Designing a minibinder against ribonuclease VapC

A tryptophan, set in a helix among alanines and a serine, is the most distinctive residue of this site on ribonuclease VapC from Alphaproteobacteria. The binder is a 72-residue miniprotein. All structures and effects on binding here are computed, from a prediction model's assessment of the interface, and none is measured.

Target sequence: MILLDTDAVSNESKRVPDPNAAAWLASQVDGTLFLSVVTIDEIEYGIAKISKSGKEVAAQKLCAWRDGLVHRFSSRILPVTIEVSKRCGRLRAELGHGGYDILIAATAIEHGLVVATRNMKHFGPTGVSLVNPWT

Starting binder: SRALFQEVYAELLRKLKELTKDEPDDVVSAVLDEFYTTARALKEAAGGGGDPREIVQGAYDAAREVYDRLTA

The predicted pose of the binder on its target:
């Protein structure tokens, strides 16, 4: 069971996706992939920035993609629960910094998931199990 | 078998990207979405027992048909 970080799932939205990450994603079994609600936050932030830059057609295409993503994952989009939040707080204190990566790692640890990411150095110190689809 | 699937998928995806490089974004998206969706549907229908090359080639053929229809 795998939790996709934002970069891993967003690769499919790119005009020119990375072929290795795309092939890795296509090889996975449906129902074994999960997202964090934090990834939805990050996707919406990216869409809003593109809209603010005046690229409305591109923003609308990403909205359609985001809606399809939410539909496909449905209950496999994991919330930030009280237990996830408590673990995130402990990890941030241990590591001396914070960010959405720590929330994603805390979610994965609480659910026993492997994180799919290219950002190995950001996640490594959290002790979460990792896979890199780009390699 | 999964490694072979990934290798052939990435190879044929590169070919679709080259095929569509000068097309409008909606054509590119339709072709690449068809490739992904069909590859997963064929893989799932094969239940892990199918030939990865045939599965991914079948998805490429479906994506190529979408390309031919949209650019005719």
């Amino acid at each position: 069971m795998i939790l996709l970080d934002t970069d891993a799932v967003s690769n499919e939205s790119k005009r020119v996706p990375d072929p290795n990450a795309a092939a890795w994603l296509a090889s996975q079994v449906d129902g074994t992939l999960f997202l964090s609600v934090v990834t939805i936050d990050e996707i919406e932030y990216g869409i809003a920035k593109i809209s603010k830059s005046g690229k409305e057609v591109a923003a609308q295409k990403l909205c359609a993609w985001r809606d399809g993503l939410v539909h496909r994952f449905s209950s496999r989009i994991l919330p930030v629960t009280i237990e996830v939040s408590k673990r995130c707080g402990r990890l941030r204190a241990e590591l001396g910094h914070g960010g959405y990566d720590i929330l994603i790692a805390a979610t994965a640890i609480e659910h026993g998931l492997v994180v799919a990411t290219r950002n190995m150095k950001h996640f490594g110190p959290t002790g979460v199990s990792l896979v890199n689809p780009w390699t | 078998s999964r490694a072979l699937f990934q290798e052939v998928y990435a190879e044929l995806l590169r070919k679709l990207k080259e095929l569509t490089k000068d097309e409008p974004d909606d054509v590119v998206s339709a072709v690449l979405d068809e490739f992904y969706t069909t590859a997963r549907a064929l893989k799932e229908a094969a239940g892990g027992g199918g030939d990865p090359r045939e599965i991914v080639q079948g998805a490429y053929d479906a994506a190529r048909e979408v390309y031919d229809r949209l650019t005719a």

Each round mutates the best design so far and is compared with it.

Q: In the binder's first helix, Gln6 packs against target Ala23, Trp24 and Ser27. In its second, Tyr36 touches target Ala26. What do Gln6Met and Tyr36Trp do?

A: The modelled interface deteriorates sharply, and the pair is dropped. The model cannot place this variant reliably, so no contacts reveal which mutation is responsible.

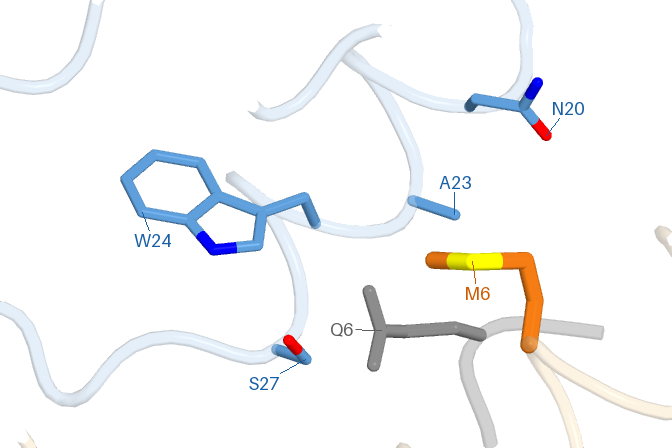
Gln6Met near target Ala23, Trp24 and Ser27, with the old side chain gray, the new one orange and target residues blue. Here and below, any dashes link polar atoms that lie close in one sampled model; only those that persist from model to model count as bonds in the text.

Q: Binder Tyr9 lies across target Ala22, Ala23 and Ala26, while Lys21, also in the first helix, grazes target Arg15. How do Tyr9Thr and Lys21Glu fare?

A: By the model, binding is far less likely, and the pose is uncertain. Threonine may be too short to cover the alanines, though the mutations are not separated.

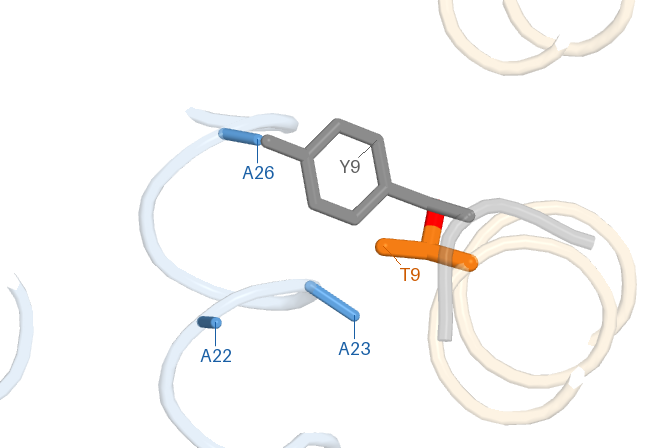
Tyr9Thr beside target Ala22, Ala23 and Ala26.

Q: Binder Leu13, in the first helix, rests on target Pro19, and Val28, in the second, on target Arg15. What follows from Leu13Ile and Val28Ser?

A: The pair is computed to be unfavorable. No dependable pose emerges, but isoleucine's different branching or serine's smaller, polar side chain could loosen the packing.

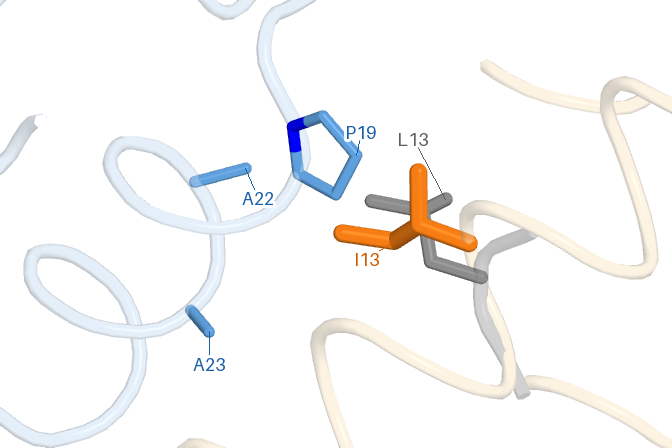
Leu13Ile with target Pro19, Ala22 and Ala23.

Q: Binder Gln6 meets target Ala23, Trp24 and Ser27, and Ala10, a turn along, meets Pro19. What about Gln6Phe with Ala10Met?

A: The modelled interface deteriorates greatly. The added bulk may crowd the target helix, a guess that the unresolved pose cannot confirm. The starting design still stands.

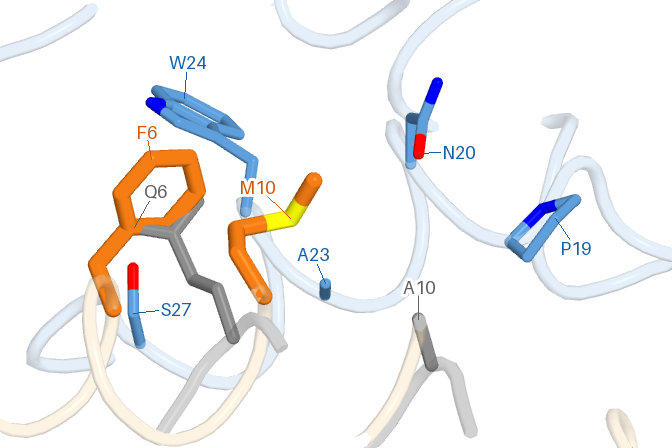
Gln6Phe and Ala10Met facing target Pro19, Ala23 and Trp24.

Q: With binder Gln6 still by target Trp24 and Tyr36 on Ala26, what do Gln6Arg and Tyr36Arg bring?

A: The design is far more likely to bind, by the model, and both mutations are carried forward. Arg6 packs on target Ala23 and Trp24, while Arg36 forms a salt bridge with target Glu12. Binder Arg40 also pairs with Glu12, giving up its hydrogen bond to Ala26. Binder Ser29 hydrogen-bonds to target Lys61 and Lys17 reaches Pro19, although Ala10 slips from Pro19 and Glu23 loses its backbone bond to Arg15. Charge pairing at Glu12 plausibly helps, but neither arginine can be credited alone.

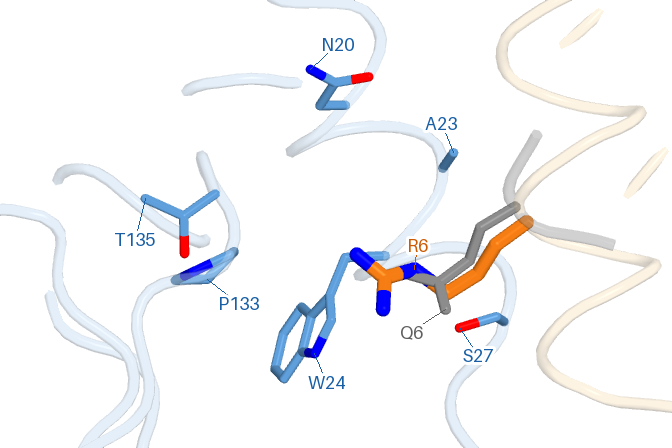
Gln6Arg near target Asn20, Ala23, Trp24 and Ser27.

Q: Binder Arg2, early in the first helix, packs on target Ser27 and hydrogen-bonds to its backbone. Arg40, in the second, pairs with Glu12 and lies against the like-charged Arg72. What comes of Arg2Ala and Arg40Lys?

A: Together they are computed to be strongly unfavorable, with no reliable placement. Alanine cannot make the side-chain hydrogen bond, and lysine keeps the charge but loses arginine's broad tip. Either could matter.

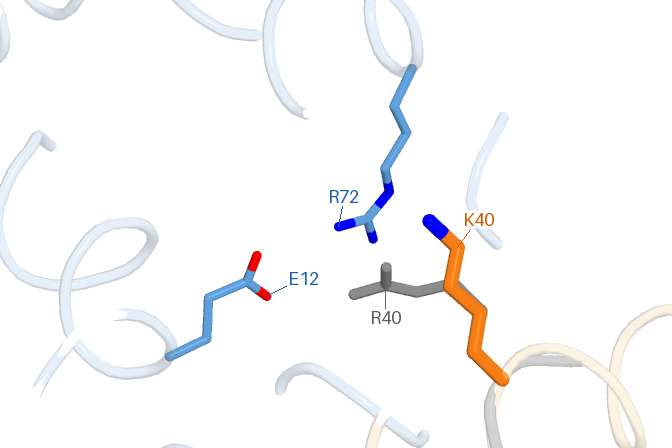
Arg40Lys, overlaid on the earlier pose, with target Glu12 and Arg72.

Q: Binder Arg6 leans on target Ala23 and Trp24, and Arg40 bridges to Glu12. What is the effect of Arg6Ala and Arg40Trp?

A: Predicted binding becomes much less likely, and the model settles on no pose. Shortening one side chain and removing the other's charge may cost both packing and a salt bridge.

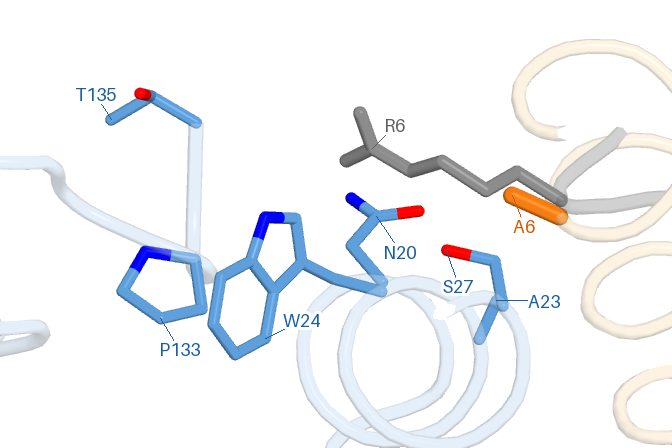
Arg6Ala, overlaid on the earlier pose, near target Ala23 and Trp24.

Q: Binder Ala10 only brushes target Pro19, Asn20 and Ala23, while Leu13 packs on Pro19. How does the interface respond to Ala10Gly and Leu13Asn?

A: It deteriorates severely in the model, leaving the pose in doubt. Glycine tends to destabilize helices and polar asparagine is a poor partner for a proline ring, so either may contribute.

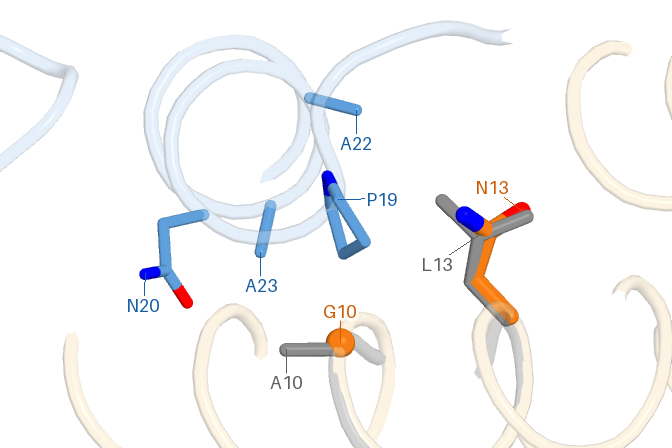
Leu13Asn and Ala10Gly, overlaid on the earlier pose, by target Pro19 and Ala23.

Q: Binder Asp33, in the second helix, forms a salt bridge with target Lys61. What does Asp33Trp do alone?

A: It is computed to be highly unfavorable, and the binder's placement is uncertain. The lost charge, the large ring or both are likely causes.

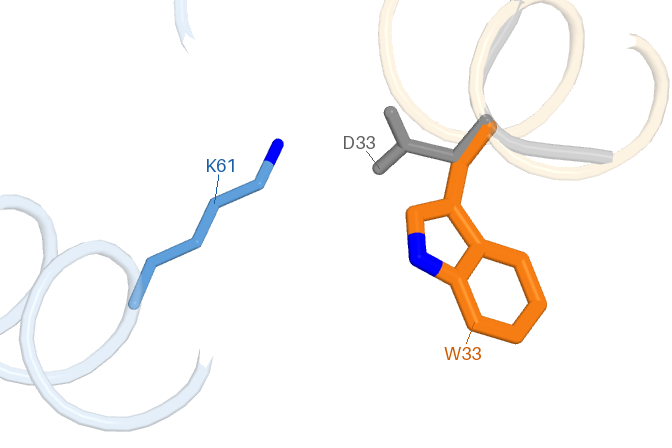
Asp33Trp, overlaid on the earlier pose, with target Lys61.

Q: In the binder's first helix, Phe5 covers target Ala26 and Ser27, and Arg6 touches Ala23 and Trp24. What happens with Phe5Met and Arg6Met?

A: The model finds binding far less likely and offers no trustworthy pose. Flexible methionine may not reproduce a flat ring's packing or arginine's charged reach.

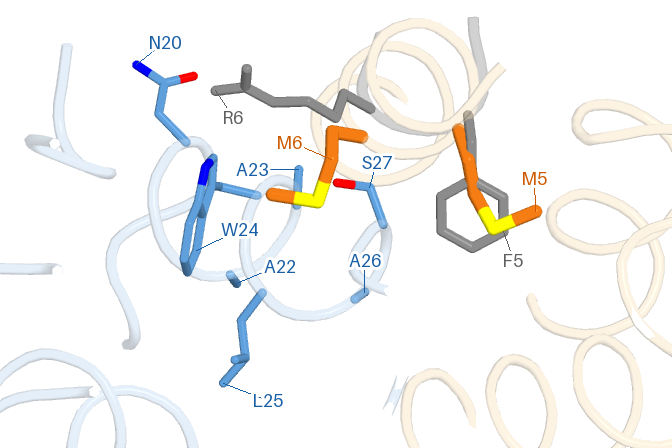
Arg6Met and Phe5Met, overlaid on the earlier pose, along target Ala23, Trp24, Ala26 and Ser27.

Q: Binder Phe5 sits on target Ala26 and Ser27, and Arg40 between Glu12 and Arg72. How do Phe5Pro and Arg40Glu turn out?

A: The modelled interface deteriorates drastically and loses any clear arrangement. Proline can distort a helix, and glutamate might repel Glu12 despite the nearby Arg72.

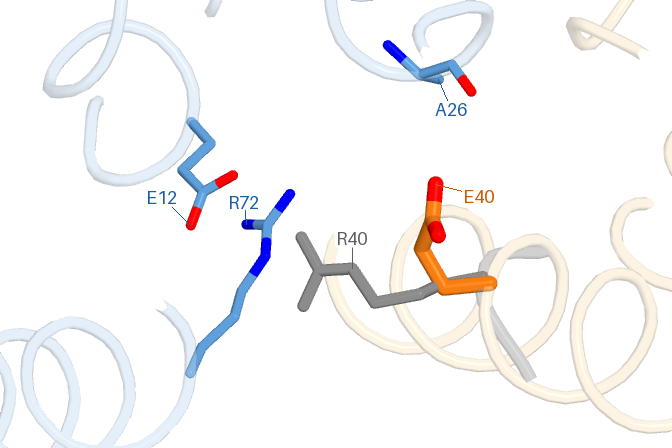
Arg40Glu, overlaid on the earlier pose, with target Glu12, Ala26 and Arg72.

Q: Binder Arg6 packs on target Ala23 and Trp24, and Asp33 pairs with Lys61. What results from Arg6Asn and Asp33Gly?

A: The combination is computed to be very unfavorable, with no convincing pose. Asparagine has less reach, and glycine removes a charge while probably weakening the helix. Their shares are unknown.

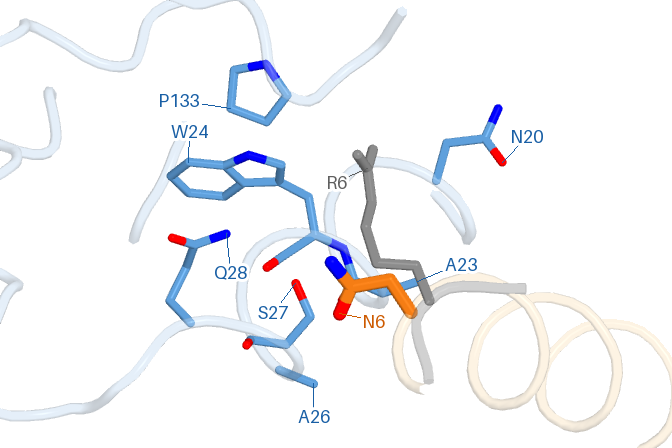
Arg6Asn, overlaid on the earlier pose, near target Ala23, Trp24 and Ser27.

Q: Binder Phe5 contacts target Ala26 and Ser27. What does Phe5Leu do by itself?

A: By the model, the design is much less likely to bind, and it cannot be placed with assurance. Leucine is hydrophobic too, so the ring's size or flatness seems to matter, which also fits the methionine and proline variants.

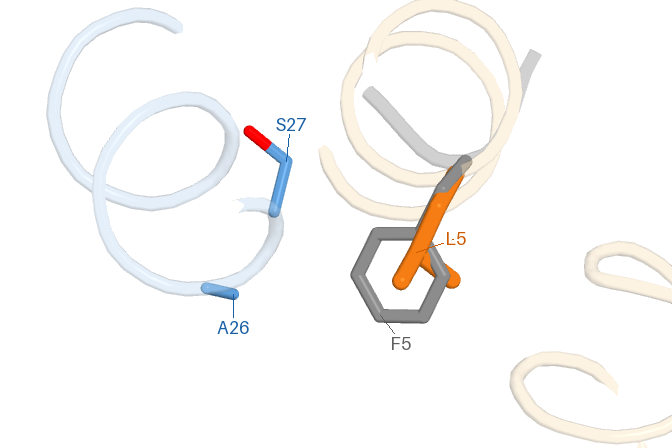
Phe5Leu, overlaid on the earlier pose, against target Ala26 and Ser27.

Q: Binder Ala10 skims target Pro19, Asn20 and Ala23, and Lys21 now has no lasting target contact. What do Ala10Ile and Lys21Glu do?

A: The modelled interface improves, and both are kept. Ile10 packs on Pro19, Asn20 and Ala23, while Glu21 only grazes Arg15. Binder Arg14 and Lys17 lose contact with Pro19, and Arg14 its hydrogen bond to Asn20. Compact isoleucine may fill a gap that methionine suits less well, though position 10 is never changed alone. Lys21Glu also appears in round two, so its result there does not rule it out.

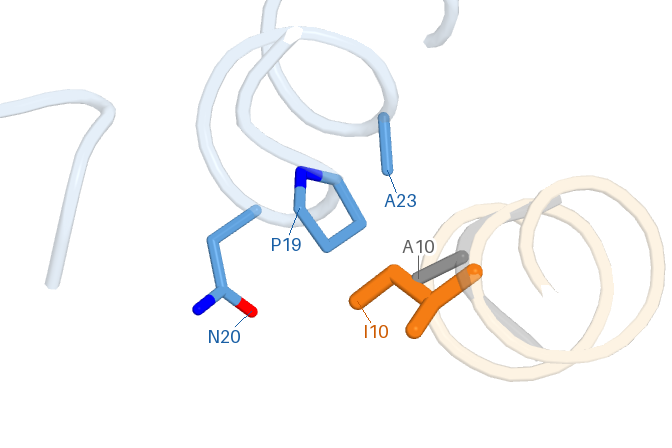
Ala10Ile with target Pro19, Asn20 and Ala23.

Q: Binder Asp25, at the start of the second helix, packs on target Arg15 and forms a salt bridge with it. What is the effect of Asp25Phe?

A: It is computed to be markedly unfavorable and is discarded. The binder shifts, and Phe25 finds no steady contact with the target. The charge pair probably helps anchor this end.

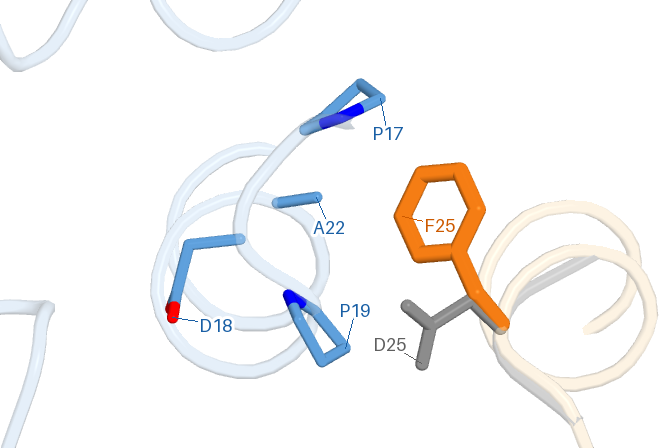
Asp25Phe, with the old binder overlaid on the new pose, near target Pro17, Asp18 and Pro19.

Q: Binder Lys17, in the first helix, hydrogen-bonds to the backbone of target Pro17. How does Lys17Leu fare?

A: The modelled interface improves greatly, and the mutation stays. Leu17 gives up the hydrogen bond and packs on target Val16. Binder Arg14 returns to Pro19, and Glu21 makes a backbone hydrogen bond with Arg15. A nonpolar side chain probably suits this valine and proline loop, and it removes a positive charge near Arg15.

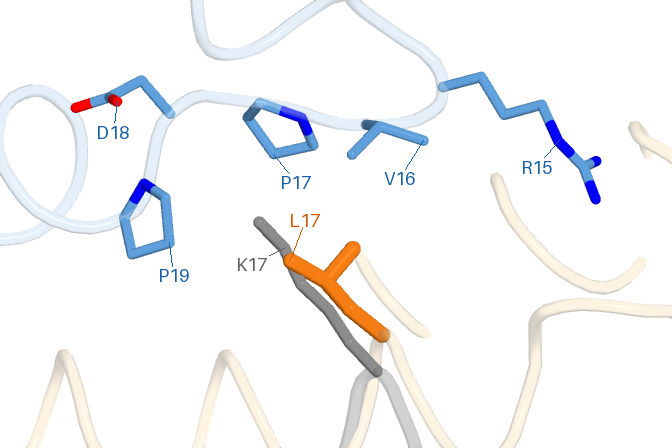
Lys17Leu beside target Arg15, Val16, Pro17 and Pro19.

The best design overall carries Gln6Arg, Ala10Ile, Lys17Leu, Lys21Glu and Tyr36Arg. The model is confident in its interface and finds it far more likely to bind than the start.

Final binder: SRALFREVYIELLRKLLELTEDEPDDVVSAVLDEFRTTARALKEAAGGGGDPREIVQGAYDAAREVYDRLTA

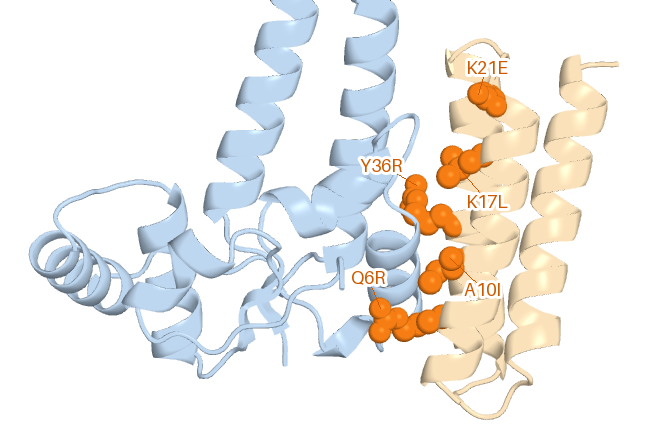
The final complex, with the target pale blue, the binder pale orange and side chains that differ from the start as orange spheres.

For this target, the predictions favor a first helix that covers the patch from Val16 to Ser27. Binder Phe5 belongs over target Ala26 and Ser27, and nonpolar Leu17 against Val16; single mutations support both. Paired mutations suggest a long arginine at 6 by target Trp24, aromatic Tyr9 over the alanines, and aliphatic Ile10 and Leu13 around Pro19.

On the second helix, the predictions favor complementary charges: Asp25 for target Arg15 and, less directly shown, Arg36 for Glu12. Asp33 and Arg40 also seem worth keeping, although their salt bridges are not evident in the final model. The changes to avoid are replacing the ring at 5, putting bulky aromatics in place of the aspartates at 25 and 33, and probably introducing glycine or proline into the contact helices.